# Shaping an antibody interface on a phage XkdN-like protein

The surface this antibody covers, on a phage XkdN-like protein from Clostridia, combines a hydrophobic patch between helices, a polar helix face and a loop rich in glycine and glutamate.

Target sequence: MAKIIDITDKLNFEQKPQIKIKDTVLTVNDEAVALLEILPKLNGNVTPETISDMCNILFDESEMQKLKKLKLNFEDFTTLVQSAVELVAGGEEPGETATLATT

Starting antibody Fv: VH: QVQLVQSGAEVKKPGSSVKVSCKASGGSISSLTIGWVRQAPGQGLEWVGSVNPSKGTTNYARKFQGRVTITADKSSNIAYMELTSLRFEDTAVYYCARSDFYYDPQSFWPRYKGMDVWGQGTTVTVSS VL: QSALTQPPSASGSPGQSVTISCTGTYNNILRIQYISWYQQHAGKVPKLMIFEVSKRASGVPDRFSGSKSGNTASLTVSGLQAEDEADYYCSSAFAALGIVVFGGGTKLTVL

Modelled complex:
Amino acid sequence: MAKIIDITDKLNFEQKPQIKIKDTVLTVNDEAVALLEILPKLNGNVTPETISDMCNILFDESEMQKLKKLKLNFEDFTTLVQSAVELVAGGEEPGETATLATT
Amino acid sequence: QVQLVQSGAEVKKPGSSVKVSCKASGGSISSLTIGWVRQAPGQGLEWVGSVNPSKGTTNYARKFQGRVTITADKSSNIAYMELTSLRFEDTAVYYCARSDFYYDPQSFWPRYKGMDVWGQGTTVTVSS
Amino acid sequence: QSALTQPPSASGSPGQSVTISCTGTYNNILRIQYISWYQQHAGKVPKLMIFEVSKRASGVPDRFSGSKSGNTASLTVSGLQAEDEADYYCSSAFAALGIVVFGGGTKLTVL
Repeated sequence: MAKIIDITDKLNFEQKPQIKIKDTVLTVNDEAVALLEILPKLNGNVTPETISDMCNILFDESEMQKLKKLKLNFEDFTTLVQSAVELVAGGEEPGETATLATT
Repeated sequence: QVQLVQSGAEVKKPGSSVKVSCKASGGSISSLTIGWVRQAPGQGLEWVGSVNPSKGTTNYARKFQGRVTITADKSSNIAYMELTSLRFEDTAVYYCARSDFYYDPQSFWPRYKGMDVWGQGTTVTVSS
Repeated sequence: QSALTQPPSASGSPGQSVTISCTGTYNNILRIQYISWYQQHAGKVPKLMIFEVSKRASGVPDRFSGSKSGNTASLTVSGLQAEDEADYYCSSAFAALGIVVFGGGTKLTVL
């Protein structure tokens, strides 16, 4: 019989980070599996395909619907994806919500 | 090339404000991001914040939010950092620096090169 | 508390190599990919030495090199000279969020 170890008390289960754009709030996927998929994409040149792939990792379907309603141009879309990557990968500042940098 | 020259030393009382200037020469401030870094006596470097004059955006370290205002005047080619409600712990040398971006033409992802041009520093002493 | 941890001091004799570490916390796993290094002599302004982990800034001798392994970036000073005695800071920035952090600094002493 396999041994069961309960580690619930060793885990924090913090709230997911969010990005605010005007009246829209996007919840960002900060799960470990997502980070492990994103890290290799950052080791080389970031291309439009790489940006699209990271976006699909960072935002689930419901968040993608919100994002599509914003009708971002390519430059702003890239800034959003980069902000989300930076937020989940090292967001000591800002805290839970980041202001999207304009270009 | 680009040079940054800062205003002179300041002695201030607790509770007052200081405004340090940083004048660019050899290039337009409109094409730069200007960062501010301070160093208390015997201490390390501490980022305060930055301004991008072309985008009109500012970013501040959480520690200074609510007390710092960083601006740029494109017409005079001067950036400013104002720190209010001064405390004894704000005694430091305050540097302005160019925060340099570069763009790899094979990438759509802006990269940060660090602070490659520094002003000479402005000593701010908070004393009663 | 800084997100980047450096040893407070390092030392070496002339001609030797010294390595200064800069370690990110778990929450800063990507900060190591954007590390810059600064040299500051006593009473002087900081000077950018290395950017993007391993790229030397203009005019920096090739005896200064940067690298990374895991969650640690390293600055190596080979052929140590008396004028290398200075404080060294690592720094990281996120360009989109506009956030910059510095390590606590390492005082390098040349014996």

Residues are numbered sequentially along each chain, not by an antibody scheme. All structures and binding changes here are computed rather than measured in the lab.

At the start, heavy-chain Phe108 and Trp109, in CDR-H3, cover the hydrophobic patch. The light-chain CDR-L3 lies against the helix carrying target Glu86, and CDR-L1 sits where that helix gives way to the loop.

## The light-chain loops at the end of the helix

The first variant has histidine in place of light-chain Asn27 and leucine in place of light-chain Ile99. In the prediction, the pair appears neutral. Like the asparagine, the histidine in CDR-L1 only grazes target Ala89, Gly90 and Gly91, while position 99 in CDR-L3 makes no lasting contact with either side chain. The antibody shifts, but the starting design stays.

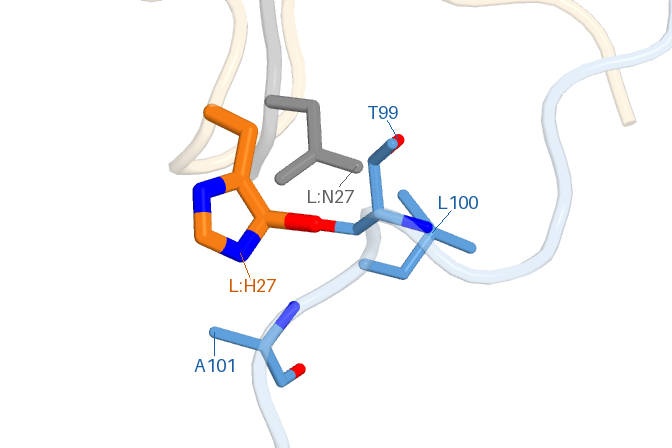
Histidine (orange) in place of light-chain Asn27 (gray), with target Thr99, Leu100 and Ala101 in blue. Here and below, any dashes link polar atoms that lie close in one sampled model; the discussion ignores those that don't recur across predictions.

With threonine in place of light-chain Leu97, the antibody is predicted to bind about as before. This CDR-L3 leucine rests against target Ser83, Glu86 and Leu87, and its backbone hydrogen-bonds to Glu86. The variant cannot be placed reliably on the target, so contacts do not explain the tolerance. Leucine is retained.

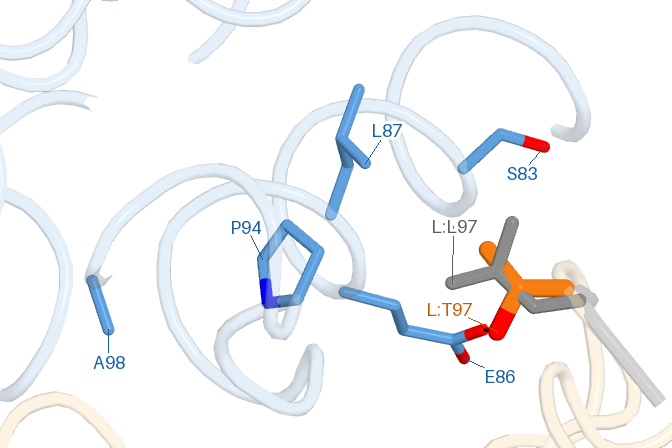
Threonine in place of light-chain Leu97, with target Ser83, Glu86, Leu87, Pro94 and Ala98.

Consider asparagine in place of light-chain Phe94. It is predicted to hurt binding and is dropped. The phenylalanine ring in CDR-L3 lies against target Glu86 and Gly90. A small polar amide may be a poor substitute for that nonpolar cover, though the variant's structure is too uncertain to confirm this.

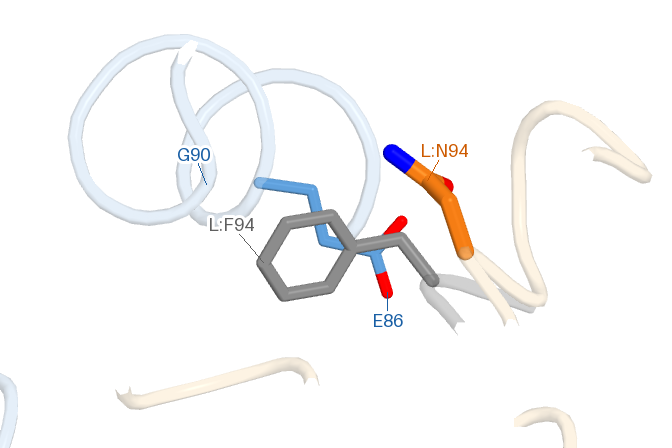
Asparagine in place of light-chain Phe94, with target Glu86 and Gly90.

For glutamate in place of light-chain Asn27, the computed verdict is steady binding. Asparagine skims target Ala89, Gly90 and Gly91, and glutamate skims just Ala89 and Gly90. This position seems too loosely engaged at this stage for a charge to matter, and the mutation is not kept.

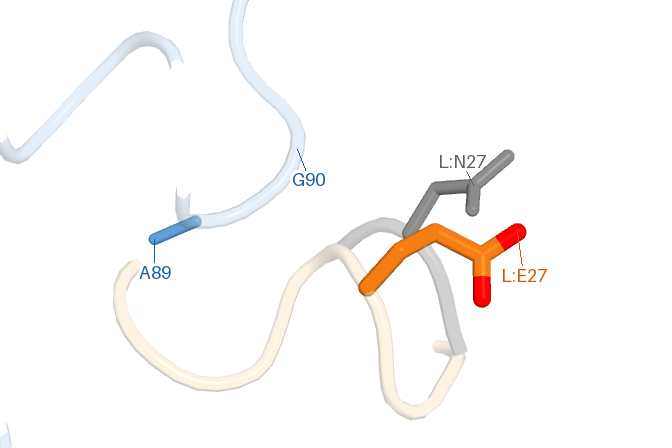
Glutamate in place of light-chain Asn27, with target Ala89 and Gly90.

## CDR-H3 and its light-chain neighbours

The next variant has valine in place of heavy-chain Ser107, tyrosine in place of heavy-chain Phe108 and valine in place of light-chain Ala95. Together they tighten predicted binding, giving the best design so far.

In CDR-H3, position 107 still only brushes target Val46. Tyr108 keeps the ring's contact with target Pro48 and Phe74, but loses Thr47 and a backbone hydrogen bond to Val46. Light-chain position 95 retains its backbone bond to target Glu86.

As the antibody resettles, light-chain Tyr26, Asn28 and Ile29 meet target Gly91, Leu39 and Gly90 respectively, while light-chain Leu30 leaves target Ala89. The broader CDR-L1 contact may explain the gain, but no single mutation can be credited.

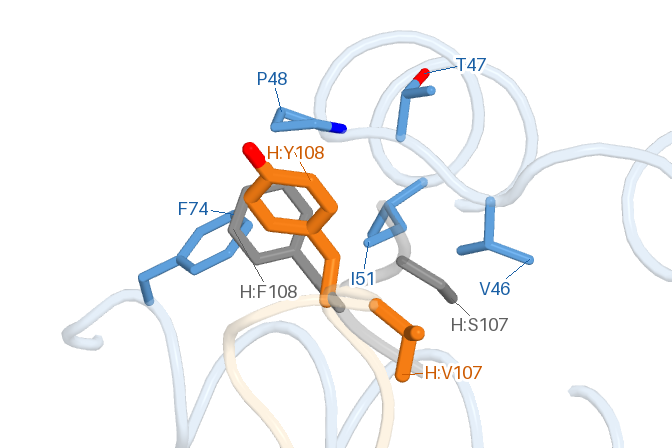
Tyrosine in place of heavy-chain Phe108 and valine in place of heavy-chain Ser107, with target Val46, Thr47, Pro48, Ile51 and Phe74.

Leucine in place of light-chain Ile29 appears to leave modelled binding unchanged. Isoleucine sits against target Gly90, whereas leucine only grazes Ala89 and Gly90. The antibody moves, and heavy-chain Trp109 loses contact with target Thr78. These losses seem to cost little, and isoleucine stays.

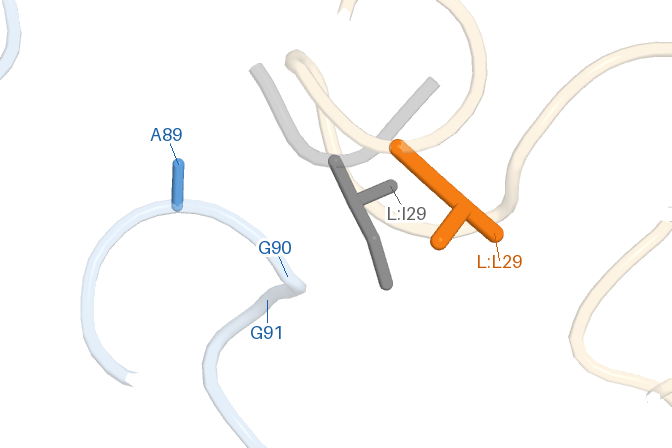
Leucine in place of light-chain Ile29, with target Ala89, Gly90 and Gly91.

With arginine in place of heavy-chain Pro110 and leucine in place of light-chain Phe94, the antibody is predicted to bind more readily, and both mutations are carried forward.

Proline simply rests on target Gln82. Arginine forms a salt bridge with target Glu75, a hydrogen bond to Thr79 and a backbone hydrogen bond to Gln82, so its length and positive charge appear to suit this polar face. The leucine keeps contact with target Glu86 but not Gly90; unlike the earlier asparagine, it remains nonpolar. The antibody also shifts, adding a backbone hydrogen bond between heavy-chain Arg62 and target Glu93. Neither mutation is tested alone, so their contributions cannot be separated.

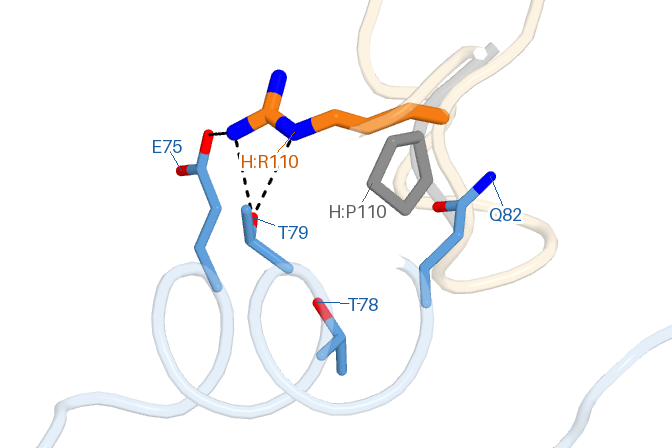
Arginine in place of heavy-chain Pro110, with target Glu75, Thr78, Thr79 and Gln82.

Now take valine in place of heavy-chain Trp109. It is expected to weaken binding and is set aside. The broad indole ring touches target Val46, Ile51, Met54, Val81 and Gln82, while valine reaches only Val46 and Gln82. Valine is hydrophobic too, but probably too short for this patch. The antibody shifts, and heavy-chain Arg62 loses its bond to target Glu93.

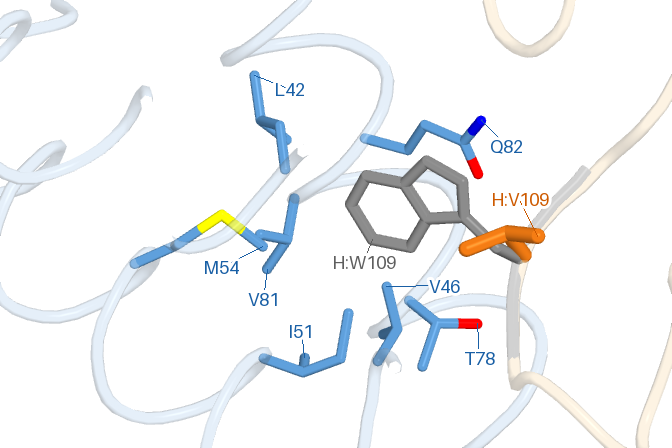
Valine in place of heavy-chain Trp109, with target Leu42, Val46, Ile51, Met54, Thr78, Val81 and Gln82.

For asparagine in place of light-chain Gln33, the computed verdict is improved binding, and the mutation is kept. Glutamine has no consistent target contact, and the shorter amide only brushes Gly90. Light-chain Leu94, however, now settles against target Gly90. The benefit may be indirect, with a smaller CDR-L1 residue letting the neighbouring loop fit more closely.

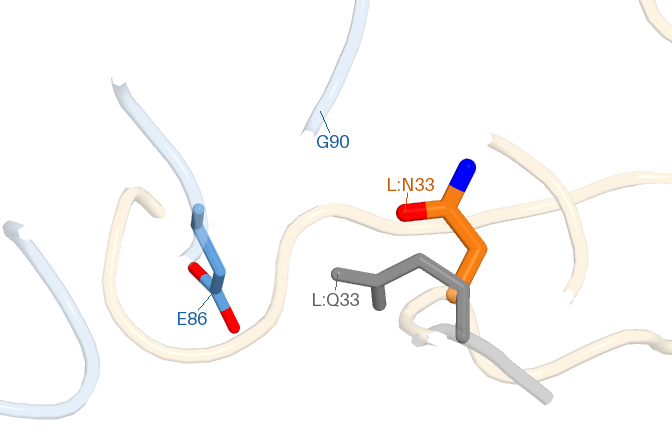
Asparagine in place of light-chain Gln33, with target Glu86 and Gly90.

Built into the best design so far, leucine in place of heavy-chain Trp109 greatly loosens predicted binding. Like valine, it keeps target Val46 and Gln82 but gives up Ile51, Met54 and Val81. As the antibody moves, heavy-chain Arg62 and Val107 leave target Glu96 and Asn45, and light-chain Ile29 leaves target Gly90. Neither aliphatic side chain seems able to replace the large, flat ring, so tryptophan stays.

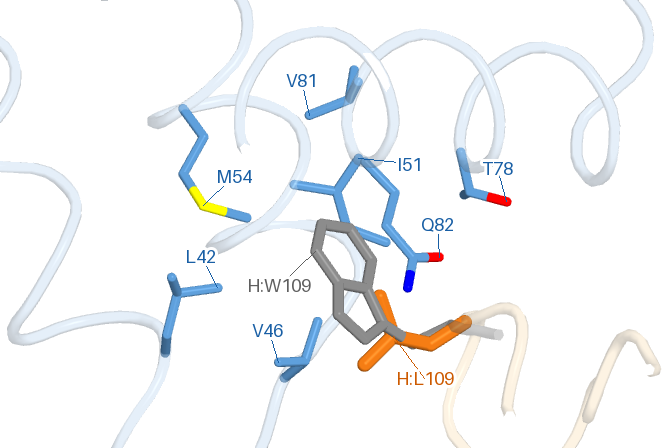
Leucine in place of heavy-chain Trp109, with target Leu42, Val46, Ile51, Met54, Thr78, Val81 and Gln82.

## CDR-L1 beside the target's glycine pair

Aspartate in place of light-chain Asn28 appears to compromise modelled binding and is not kept. Asparagine lies against target Leu39 and Ala89, while aspartate merely skims Ala89, Gly90 and Gly91. In the shifted complex, light-chain Ile32 loses target Leu42 and Ala89, and heavy-chain Val107 loses target Asn45. Since the side chains are similar in shape, the likely problem is a negative charge beside nonpolar groups.

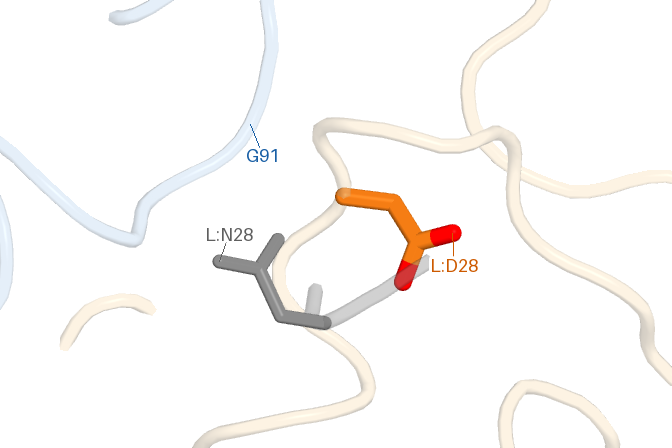
Aspartate in place of light-chain Asn28, with target Gly91 and the previous antibody overlaid on the new pose.

With leucine in place of light-chain Ile32, the antibody is expected to bind more readily, and this becomes the best design so far. Isoleucine touches target Leu42, Glu86, Ala89 and Gly90; leucine keeps only Glu86 and Ala89.

Elsewhere, heavy-chain Trp109 gains target Leu42, light-chain Tyr26 gains target Glu93, and light-chain Asn27 hydrogen-bonds to the backbone of target Gly90. Light-chain Asn28 and Ile29 release target Leu39 and Gly90. Moving the side chain's branch point may let the whole antibody sit more favorably, even though the mutated residue touches less.

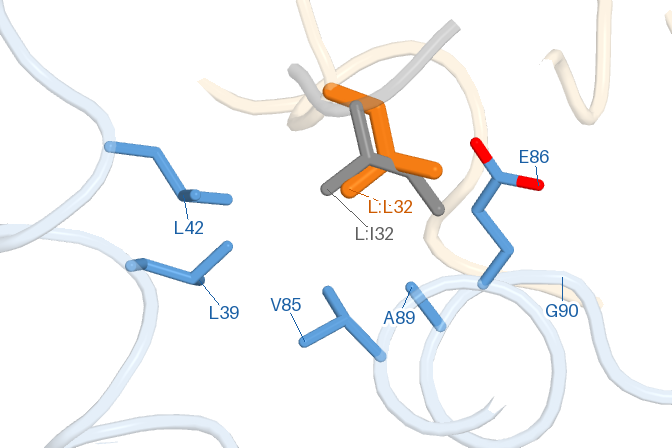
Leucine in place of light-chain Ile32, with target Leu39, Leu42, Val85, Glu86, Ala89 and Gly90.

## The patch rim, the acidic loop and the helix face

Consider serine in place of heavy-chain Tyr108. It is predicted to hurt binding, so tyrosine stays. The ring spans target Pro48 and Phe74, while serine keeps Phe74 and adds a backbone hydrogen bond to Thr78. Heavy-chain Trp109 loses target Leu42, light-chain Asn27 its bond to target Gly90, and light-chain Asn28 its contact with target Leu35. The new bond apparently cannot make up for the missing ring and these wider losses.

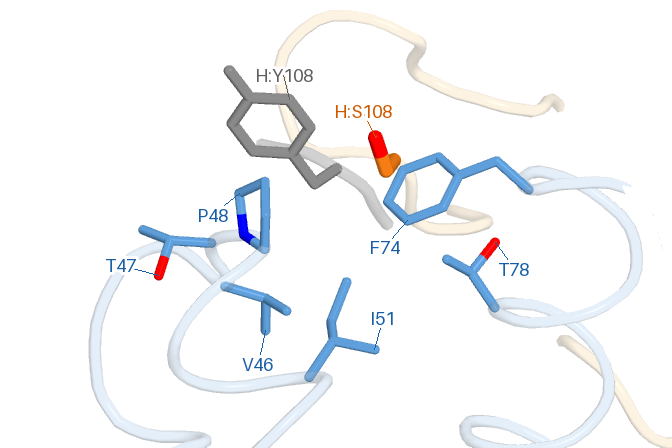
Serine in place of heavy-chain Tyr108, with target Val46, Thr47, Pro48, Ile51, Phe74 and Thr78.

For leucine in place of heavy-chain Asn59 together with tryptophan in place of light-chain Tyr26, the computed verdict is worsened binding, and both are dropped. Position 59, in CDR-H2, goes from no stable contact to grazing target Ala101. Tyrosine lies along target Glu92, Glu93 and Pro94, whereas tryptophan meets Leu35 instead.

The antibody shifts, separating light-chain Asn28 from target Leu35 and heavy-chain Arg62 from target Glu96, and breaking the bond from light-chain Asn27 to target Gly90. A reduced hold on the acidic loop is a plausible cause, though neither mutation can be blamed alone.

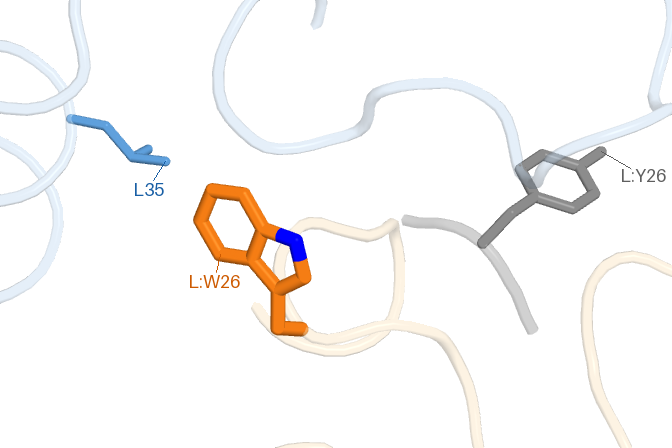
Tryptophan in place of light-chain Tyr26, with target Leu35 and the previous antibody overlaid on the new pose.

Introduced into the best design so far, threonine in place of light-chain Ala96 sharply loosens predicted binding and is discarded. It keeps alanine's contacts with target Gln82 and Ser83 and the backbone bond to Glu86, and even adds hydrogen bonds to Ser83 and Glu86.

Those local contacts do not explain the loss. The extra bulk may displace the antibody: light-chain Leu97 leaves target Ser83, light-chain Tyr26 leaves target Glu93, and light-chain Asn27 loses its bond to target Gly90.

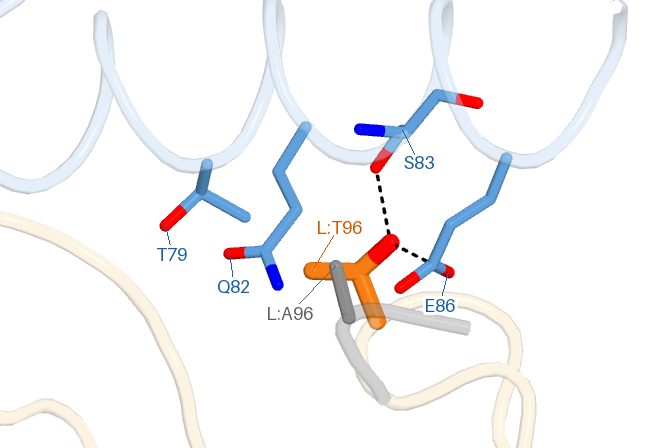
Threonine in place of light-chain Ala96, with target Thr79, Gln82, Ser83 and Glu86.

## The whole interface

The best design overall is the variant that introduces light-chain Leu32. It also carries light-chain Asn33, Leu94 and Val95, and heavy-chain Val107, Tyr108 and Arg110. It is predicted to bind far better than the starting antibody, with moderate confidence in the modelled interface.

Final sequence: VH: QVQLVQSGAEVKKPGSSVKVSCKASGGSISSLTIGWVRQAPGQGLEWVGSVNPSKGTTNYARKFQGRVTITADKSSNIAYMELTSLRFEDTAVYYCARSDFYYDPQVYWRRYKGMDVWGQGTTVTVSS VL: QSALTQPPSASGSPGQSVTISCTGTYNNILRLNYISWYQQHAGKVPKLMIFEVSKRASGVPDRFSGSKSGNTASLTVSGLQAEDEADYYCSSALVALGIVVFGGGTKLTVL

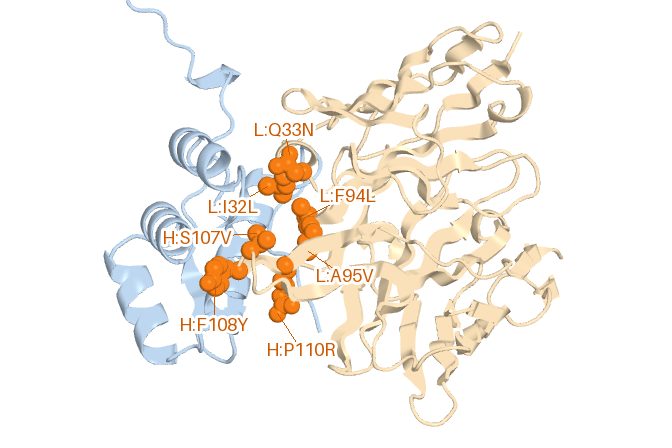
The final complex, with the target pale blue, the antibody pale orange and side chains that differ from the start as orange spheres.

On the hydrophobic patch, the predictions favor aromatic residues: heavy-chain Trp109 against target Ile51, Met54 and Val81, and a ring at heavy-chain position 108 over target Pro48 and Phe74. Beside them, heavy-chain Arg110 complements target Glu75, although it is tested only in combination.

Along the helix, they favor the backbone of light-chain residues 95 to 97 bonding to target Glu86, with a small alanine at 96 and a nonpolar residue at 94. Toward the loop, they favor light-chain Leu32 and Asn33, an uncharged Asn28, and Tyr26 lying along the target's acidic stretch.

They argue against shrinking the heavy-chain aromatics, putting a negative charge at light-chain 28 or a small polar residue at light-chain 94, and enlarging light-chain 96, even when that adds hydrogen bonds.